The target is an addiction module toxin of the RelE/StbE family, from Rhizobium.

Target sequence: MPSVRLTQHALRDLERMRAFLRSKNAAAAKKASTKIVQTIQMLSSQPDMGRPIEDSQRGLRELIVRFGHDGYVVLYQYIGEEVLIAAIRHGREDGYK

Starting nanobody, numbered sequentially along its chain: EVQLVESGGGVVQPGGSLRLSCAASGFLSDLYDMYWYRQAAGIERELIASISVDGITNYVDSVKGRFTISRDNSENTMYLQMNSLRAEDTGLYYCAAGIDGLDEDEDEDDLDYWGQGTLVTVSS

Predicted starting complex, target first:
């Protein structure tokens, strides 16, 4: 089973998402954060479940996390026996930050 | 199986140092905020240090400047470096993990996983 790791950028994205949701609704923040965590952990057994990104660097994929109206998108790379989470965004965000 | 396993406890003289480890298995500890608690005899278990997913640390006043929490995501392990140990640091040290940290209520019942503890004894 491949190793799953997060970049520092992805960890900051995760905390940014959590902080924004806490400012709106703490209970929803916990639920959304839990859903993101559970979905990312599925990559340890299903590393190819995200959709490939055409015209991108080899191995880039996006994983949709369904939660609420817009959900979240996880950008990751799967090459060999490694999954590397590069960024996380809200579904309505204009690109990764 | 999800586990948190502490190690590194032992007997040390006042002024000495110890490094505790908390090894996580069965989950990605990178995705969790991580915590050290301690419990001295006759006292409720207390939070002493925390580290967020993005590396922000917090300490209670009694350990600031002496203890350093850190994490090594490549080893799925958290550490507590304890320097300048005092008799009042004696106790059972637990690691714990939670999603989205402790809220304003700071209830330890909100944490998802707990270790079984490692004993630190500071005596001359």
């Amino acid at each position: 089973m491949p190793s799953v790791r997060l970049t520092q950028h992805a960890l900051r994205d995760l905390e940014r998402m959590r902080a924004f949701l806490r400012s709106k609704n703490a209970a929803a923040a916990k639920k959304a954060s839990t859903k993101i965590v559970q979905t990312i952990q599925m990559l340890s057994s299903q590393p190819d479940m995200g959709r490939p990104i055409e015209d991108s660097q080899r191995g880039l994929r996006e994983l949709i996390v369904r939660f609420g109206h817009d959900g979240y998108v996880v950008l990751y790379q799967y090459i060999g026996e490694e999954v590397l989470i590069a960024a996380i965004r809200h579904g309505r965000e204009d690109g990764y930050k | 199986e999800v586990q948190l396993v502490e190690s590194g406890g032992g007997v040390v003289q006042p002024g000495g140092s110890l490094r505790l480890s908390c090894a996580a298995s069965g989950f990605l500890s990178d995705l969790y905020d991580m915590y050290w608690y301690r419990q001295a005899a006759g006292i409720e278990r207390e939070l002493i240090a925390s580290i967020s997913v993005d590396g922000i640390t917090n300490y209670v006043d009694s350990v600031k400047g002496r203890f350093t929490i850190s994490r090594d995501n490549s080893e799925n392990t958290m550490y507590l470096q304890m320097n300048s140990l005092r008799a009042e640091d004696t106790g059972l040290y637990y690691c714990a993990a939670g999603i989205d940290g402790l809220d304003e209520d700071e209830d330890e019942d909100d944490l998802d996983y707990w270790g079984q503890g490692t004993l630190v004894t500071v005596s001359s």

All structures and binding changes described here are computational predictions, not experimental observations.

## L31Y

What happens when L31Y puts an aromatic ring in the binder's CDR1? The variant scores far below the starting design, which remains the template. L31 nestles against target L6, V37, I40 and Q41, and its backbone hydrogen-bonds to target R18. With tyrosine, the binder cannot be placed reliably, perhaps because this mostly nonpolar patch has no room for the ring.

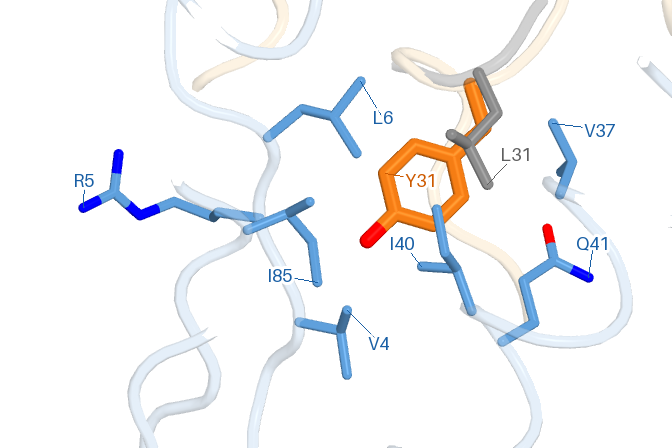
L31Y is shown with the old side chain in gray, the new one in orange, and target residues including L6, V37, I40 and Q41 in blue. In every panel, a dashed line is a polar contact in that particular model; the description keeps to bonds found in a majority of the models.

## F27W

How does F27W, which enlarges a ring in CDR1, fare? Predicted binding is greatly reduced, and the template keeps F27. The phenylalanine only grazes target Q41, yet the tryptophan variant has no dependable docked structure. So light a contact does not explain the loss.

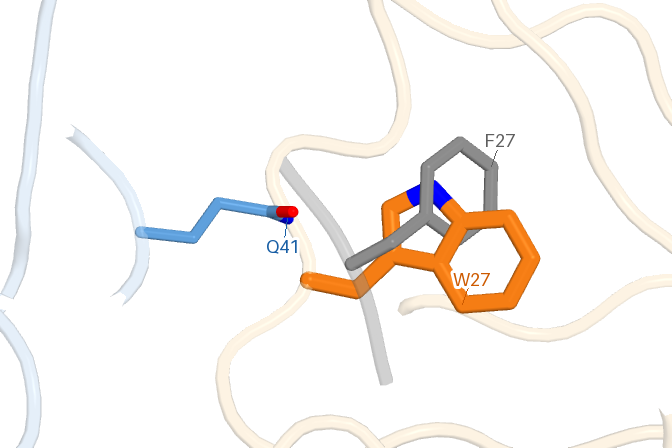
F27W is shown beside target Q41.

## L31D/Y32W

What comes of pairing an acid with a larger ring in L31D/Y32W? The pair scores far below the template and is dropped. Binder L31 and Y32 both lean on target V37 beforehand, while the variant's placement is uncertain. Burying a charge in the nonpolar patch would probably be costly, but neither mutation is tested alone.

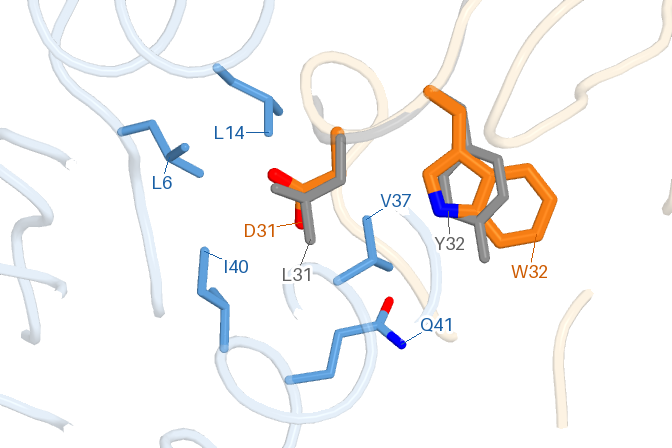
L31D/Y32W is laid onto the earlier design's pose, with target L6, L14, V37, I40 and Q41.

## D54T

Does removing a CDR2 charge with D54T matter? Predicted binding is improved, and this variant becomes the template. D54 makes a backbone hydrogen bond to target Q8 and rests against target R12 and E15, uncomfortably near the negative charge of E15. T54 touches target L11, R12 and E15 and hydrogen-bonds to E15, so relief from repulsion is a likely reason for the gain.

Elsewhere, binder S52 gains a hydrogen bond to target E15, the binder's I99 backbone one to target R18, and binder D112 a salt bridge with target K30. Binder D33 loses its salt bridge with target R18, and binder D100 its contact with target A29.

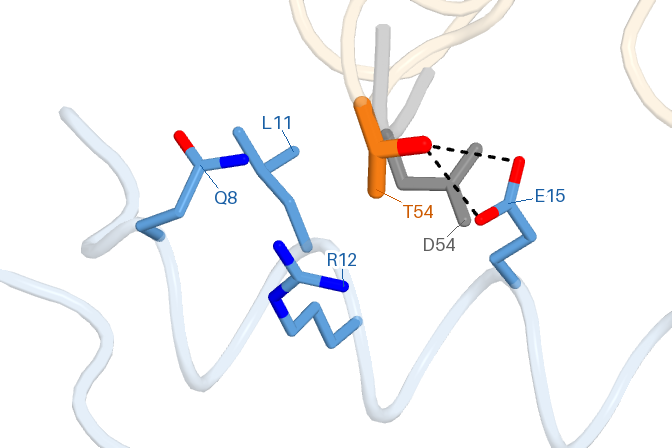
D54T is shown with target Q8, L11, R12 and E15.

## D103N

What if D103N turns a CDR3 acid into its amide? Predicted binding is essentially unchanged, so D103 stays. Its salt bridge with target R22 gives way to a simple contact from asparagine, suggesting that this charge pair adds little.

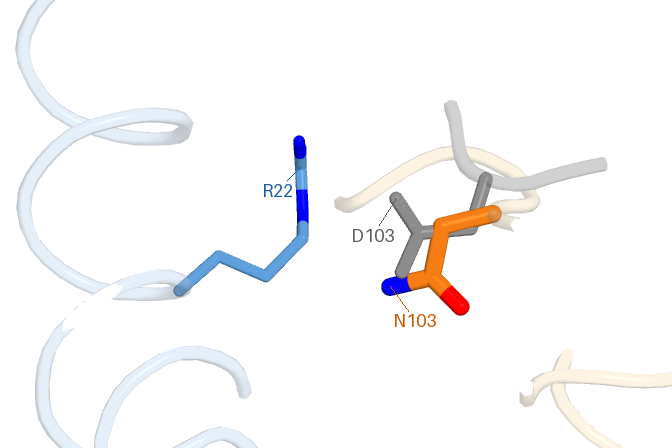
D103N is shown beside target R22.

## I99V

How does the interface take I99V, which trims a carbon in CDR3? The variant scores above the template and replaces it. I99 lies against S33, T34 and V37 on a target helix, whereas V99 meets target K30, S33 and V37. The backbone hydrogen bond to target R18 survives. The shorter side chain may sit more comfortably on the helix while staying nonpolar.

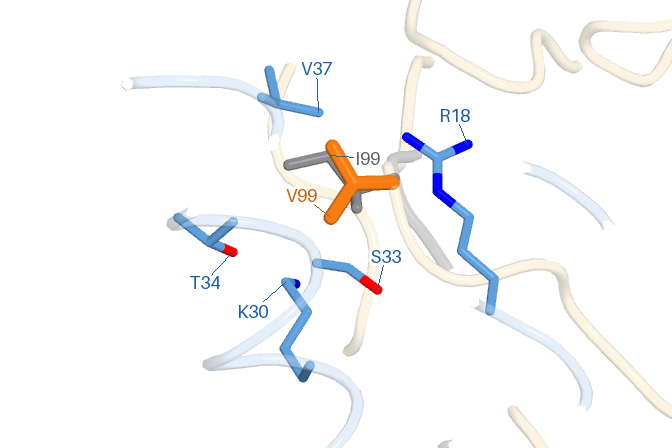
I99V is shown with target R18, K30, S33, T34 and V37.

## D100A

What does D100A, cutting the neighboring acid back to a methyl group, do? It scores about level with the template and is not kept. D100 contacts target R22 and K30 and forms a salt bridge with R22, while A100 offers a backbone hydrogen bond to R22. That bond may compensate, or binder D103 may supply enough negative charge nearby.

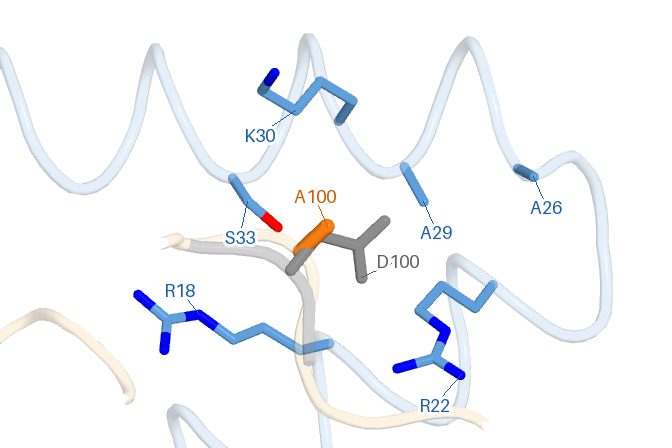
D100A is shown with target residues including R22, A29 and K30.

## V53I

What follows when V53I adds a carbon in CDR2? Predicted binding is improved, and I53 joins the template. Valine touches only target E15, whereas isoleucine spreads across target L11, L14, E15 and R18. The broader packing, which takes in the helix's leucines, appears to outweigh the hydrogen bonds lost from the binder's L31 backbone to target R18 and from binder S52 and T54 to target E15.

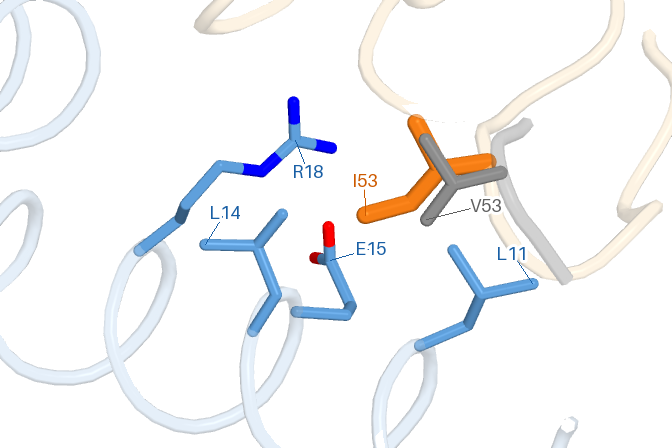
V53I is shown with target L11, L14, E15 and R18.

## I53Q

How does an amide fare at the same site, in I53Q? It scores far below the template, which keeps I53. Glutamine still touches target L11 and L14 and hydrogen-bonds to the L11 backbone and to R18, but gives up isoleucine's packing against E15 and R18. The new bonds probably fail to repay the cost of stripping water from a polar group.

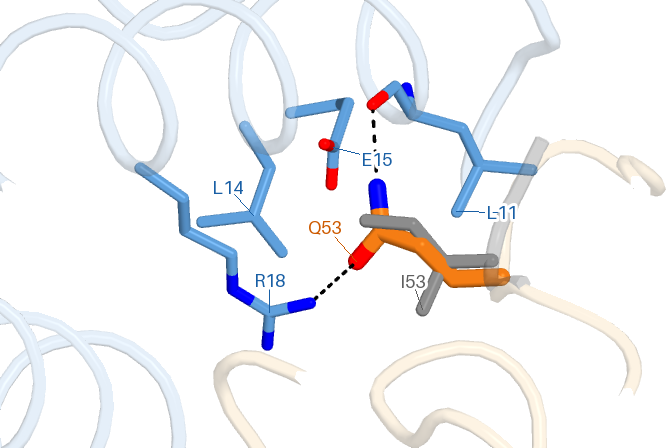
I53Q is shown with target L11, L14, E15 and R18.

## V99T

What is the effect of V99T, which swaps a methyl for a hydroxyl? Predicted binding is reduced, so V99 stays. Threonine retains the contacts with target S33 and V37 and the backbone bond to target R18, and hydrogen-bonds to target K30 instead of packing against it.

The hydrogen bonds from binder L31, S52 and T54 return, while binder I53 loses contact with target R18. Since valine and threonine are similar in shape, the result suggests that nonpolar character matters here.

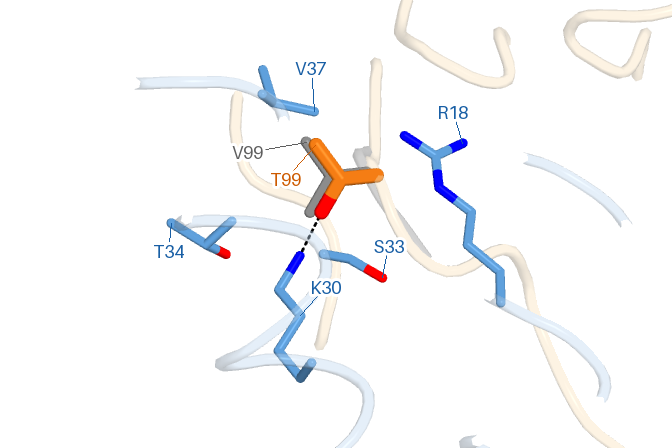
V99T is shown with target R18, K30, S33, T34 and V37.

## I53D/V99T

What if that threonine comes with a CDR2 acid, in I53D/V99T? The variant scores far below the template and is set aside. I53 and V99 each rest on a helical surface of the target, but no trustworthy arrangement emerges for their replacements. V99T is already unfavorable alone, and aspartate near target E15 and the leucines plausibly adds to the penalty.

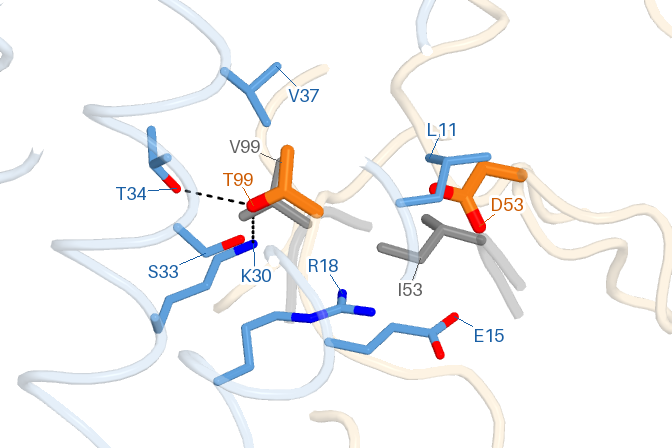
I53D/V99T is shown with target residues including L11, E15, R18, K30 and V37.

## L28Y

How does CDR1 respond to L28Y? Predicted binding is reduced, and the template holds. L28 sits against target V4 and Q41, with a backbone hydrogen bond to Q41. Tyrosine keeps V4 and reaches target S44 but loses its hold on Q41, although binder Y32 gains a hydrogen bond there. The ring may be too long to sit as leucine does.

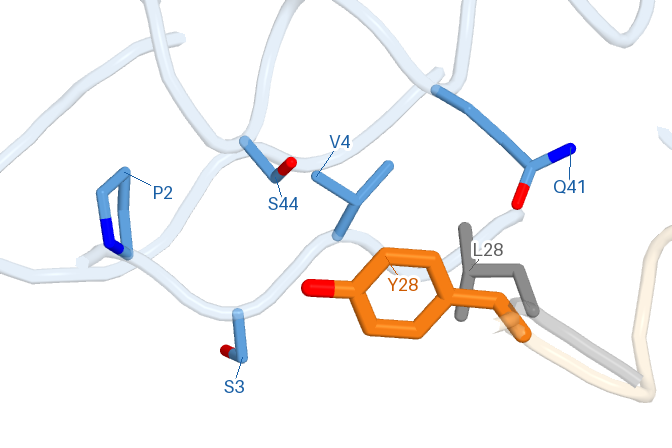
L28Y is shown with target residues including V4, Q41 and S44.

## I53T

Where does I53T, with its small, branched side chain, land? It scores far below the template and is discarded. Isoleucine's broad packing dwindles to a faint touch on target L11 and R18, and binder D33 ends up near the like charge of target E15. Threonine seems too short and too polar to cover this surface.

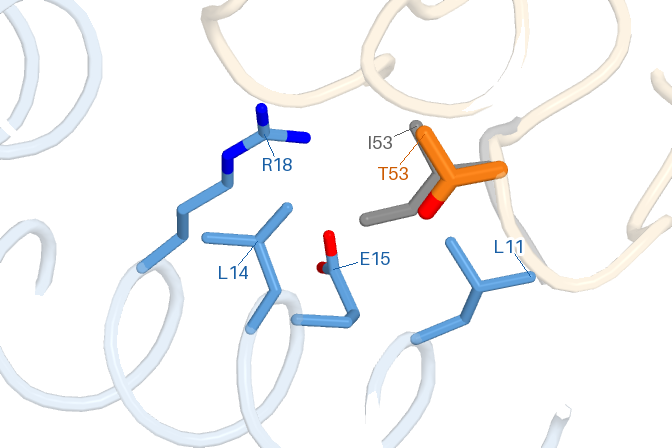
I53T is shown with target L11, L14, E15 and R18.

## T54Y

What does T54Y, placing a ring in CDR2, bring? Predicted binding is sharply reduced, so T54 remains. Tyrosine keeps the contacts with target L11 and R12 but loses the one with E15. Its bulk may prevent a close fit against the helix, though the contacts alone hardly explain so large a drop.

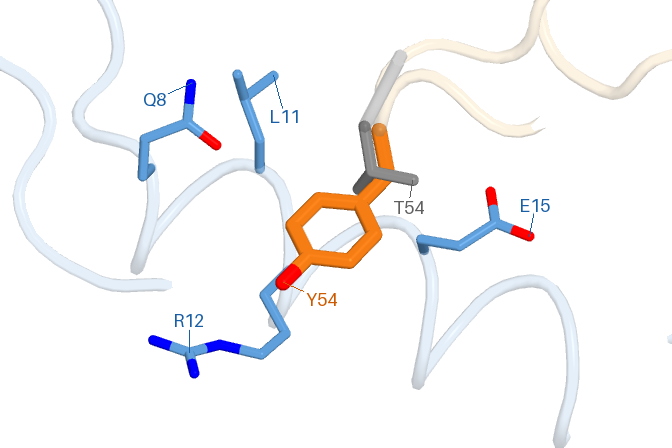
T54Y is shown with target Q8, L11, R12 and E15.

## L28N

What happens when L28N introduces a polar side chain of roughly leucine's size? The variant scores below the template and is not carried forward. Asparagine keeps the backbone bond to target Q41 and hydrogen-bonds to the backbone of target V4, while binder D30 gains a bond to the backbone of target L6. Leucine's packing on V4 and Q41 disappears, however, and is apparently worth more.

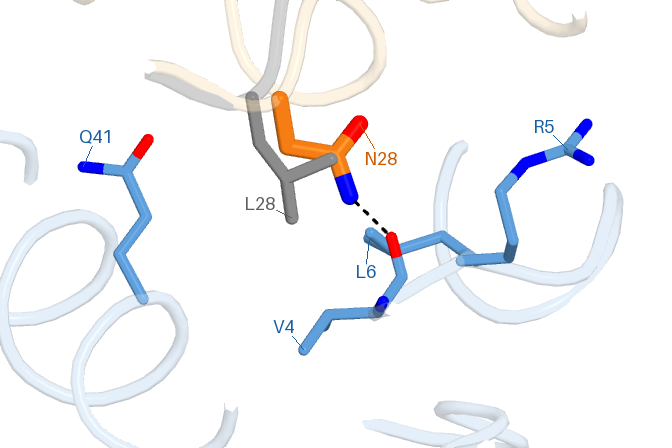
L28N is shown with target V4, R5, L6 and Q41.

## I53R

How does I53R, which sets a positive charge near target E15, turn out? Predicted binding is greatly reduced, and I53 is retained. Arginine still touches target L11 and L14 and forms a salt bridge with E15, but also approaches the positive target R18. Binder T54 loses contact with target R12, and binder V99 loses its backbone bond to R18. With opposite charges so close on the target, either charge at position 53 probably meets repulsion.

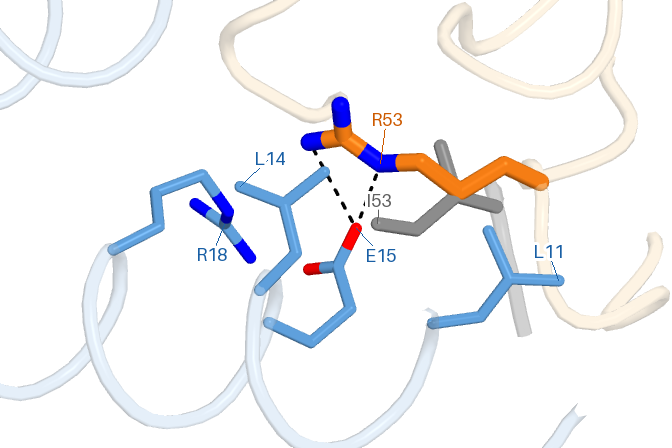
I53R is shown with target L11, L14, E15 and R18.

## L28I/D30A

What results when L28I/D30A moves a branch and removes an acid in CDR1? The variant scores above the template and takes its place. I28 preserves leucine's contacts with target V4 and Q41, including the backbone hydrogen bond. D30 rests on target L6, whereas A30 only brushes target L6 and L11. Better shape or less charge beside nonpolar residues could be responsible, but neither mutation can be credited separately.

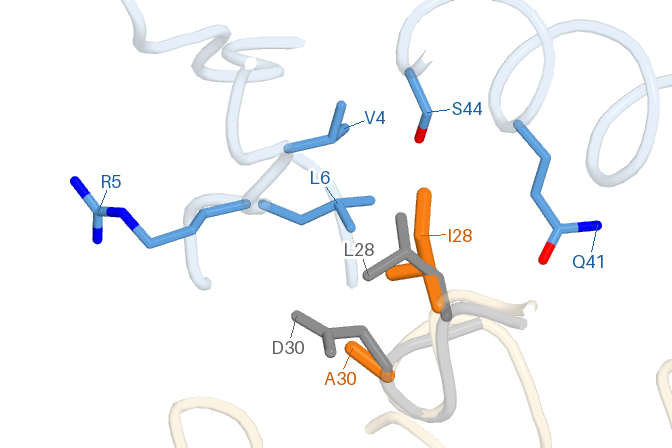
L28I/D30A is shown with target V4, R5, L6, Q41 and S44.

## The final design

The best design carries L28I/D30A/V53I/D54T/I99V. It scores far above the starting nanobody, and its interface is predicted with confidence.

Final sequence: EVQLVESGGGVVQPGGSLRLSCAASGFISALYDMYWYRQAAGIERELIASISITGITNYVDSVKGRFTISRDNSENTMYLQMNSLRAEDTGLYYCAAGVDGLDEDEDEDDLDYWGQGTLVTVSS

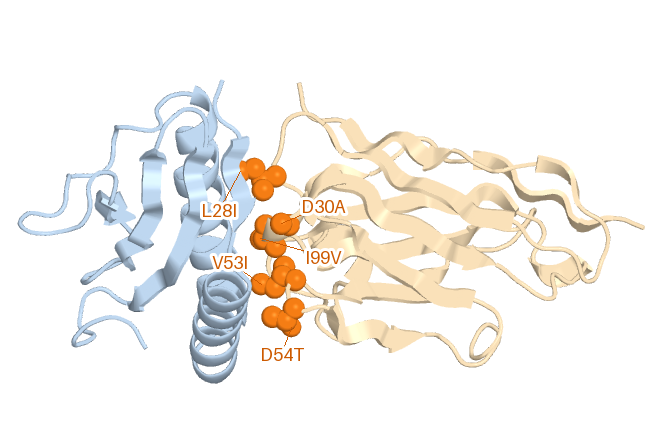
The final complex is shown with the target in pale blue, the binder in pale orange, and side chains that differ from the start as orange spheres.

## What this target wants

The predictions favor aliphatic side chains of well-matched size. In CDR1, that means leucine at 31 against target L6, V37, I40 and Q41, and isoleucine or leucine at 28 against target V4 and Q41, with I28 and A30 the best pairing tried. In CDR2, isoleucine at 53 and a small, neutral threonine at 54 cover the target helix from L11 to R18. In CDR3, valine at 99 suits target K30, S33 and V37.

Salt bridges complete the final model, linking binder D33, D100 and D112 to target R18, R22 and K30 respectively, although removing the charge of either D100 or D103 leaves predicted binding about the same. The predictions disfavor larger aromatic residues at binder positions 27, 28, 31 and 54, an acid at 54, and polar or charged replacements at 53, as well as asparagine at 28 and threonine at 99. At 28, 53 and 99, new hydrogen bonds do not appear to make up for lost nonpolar packing.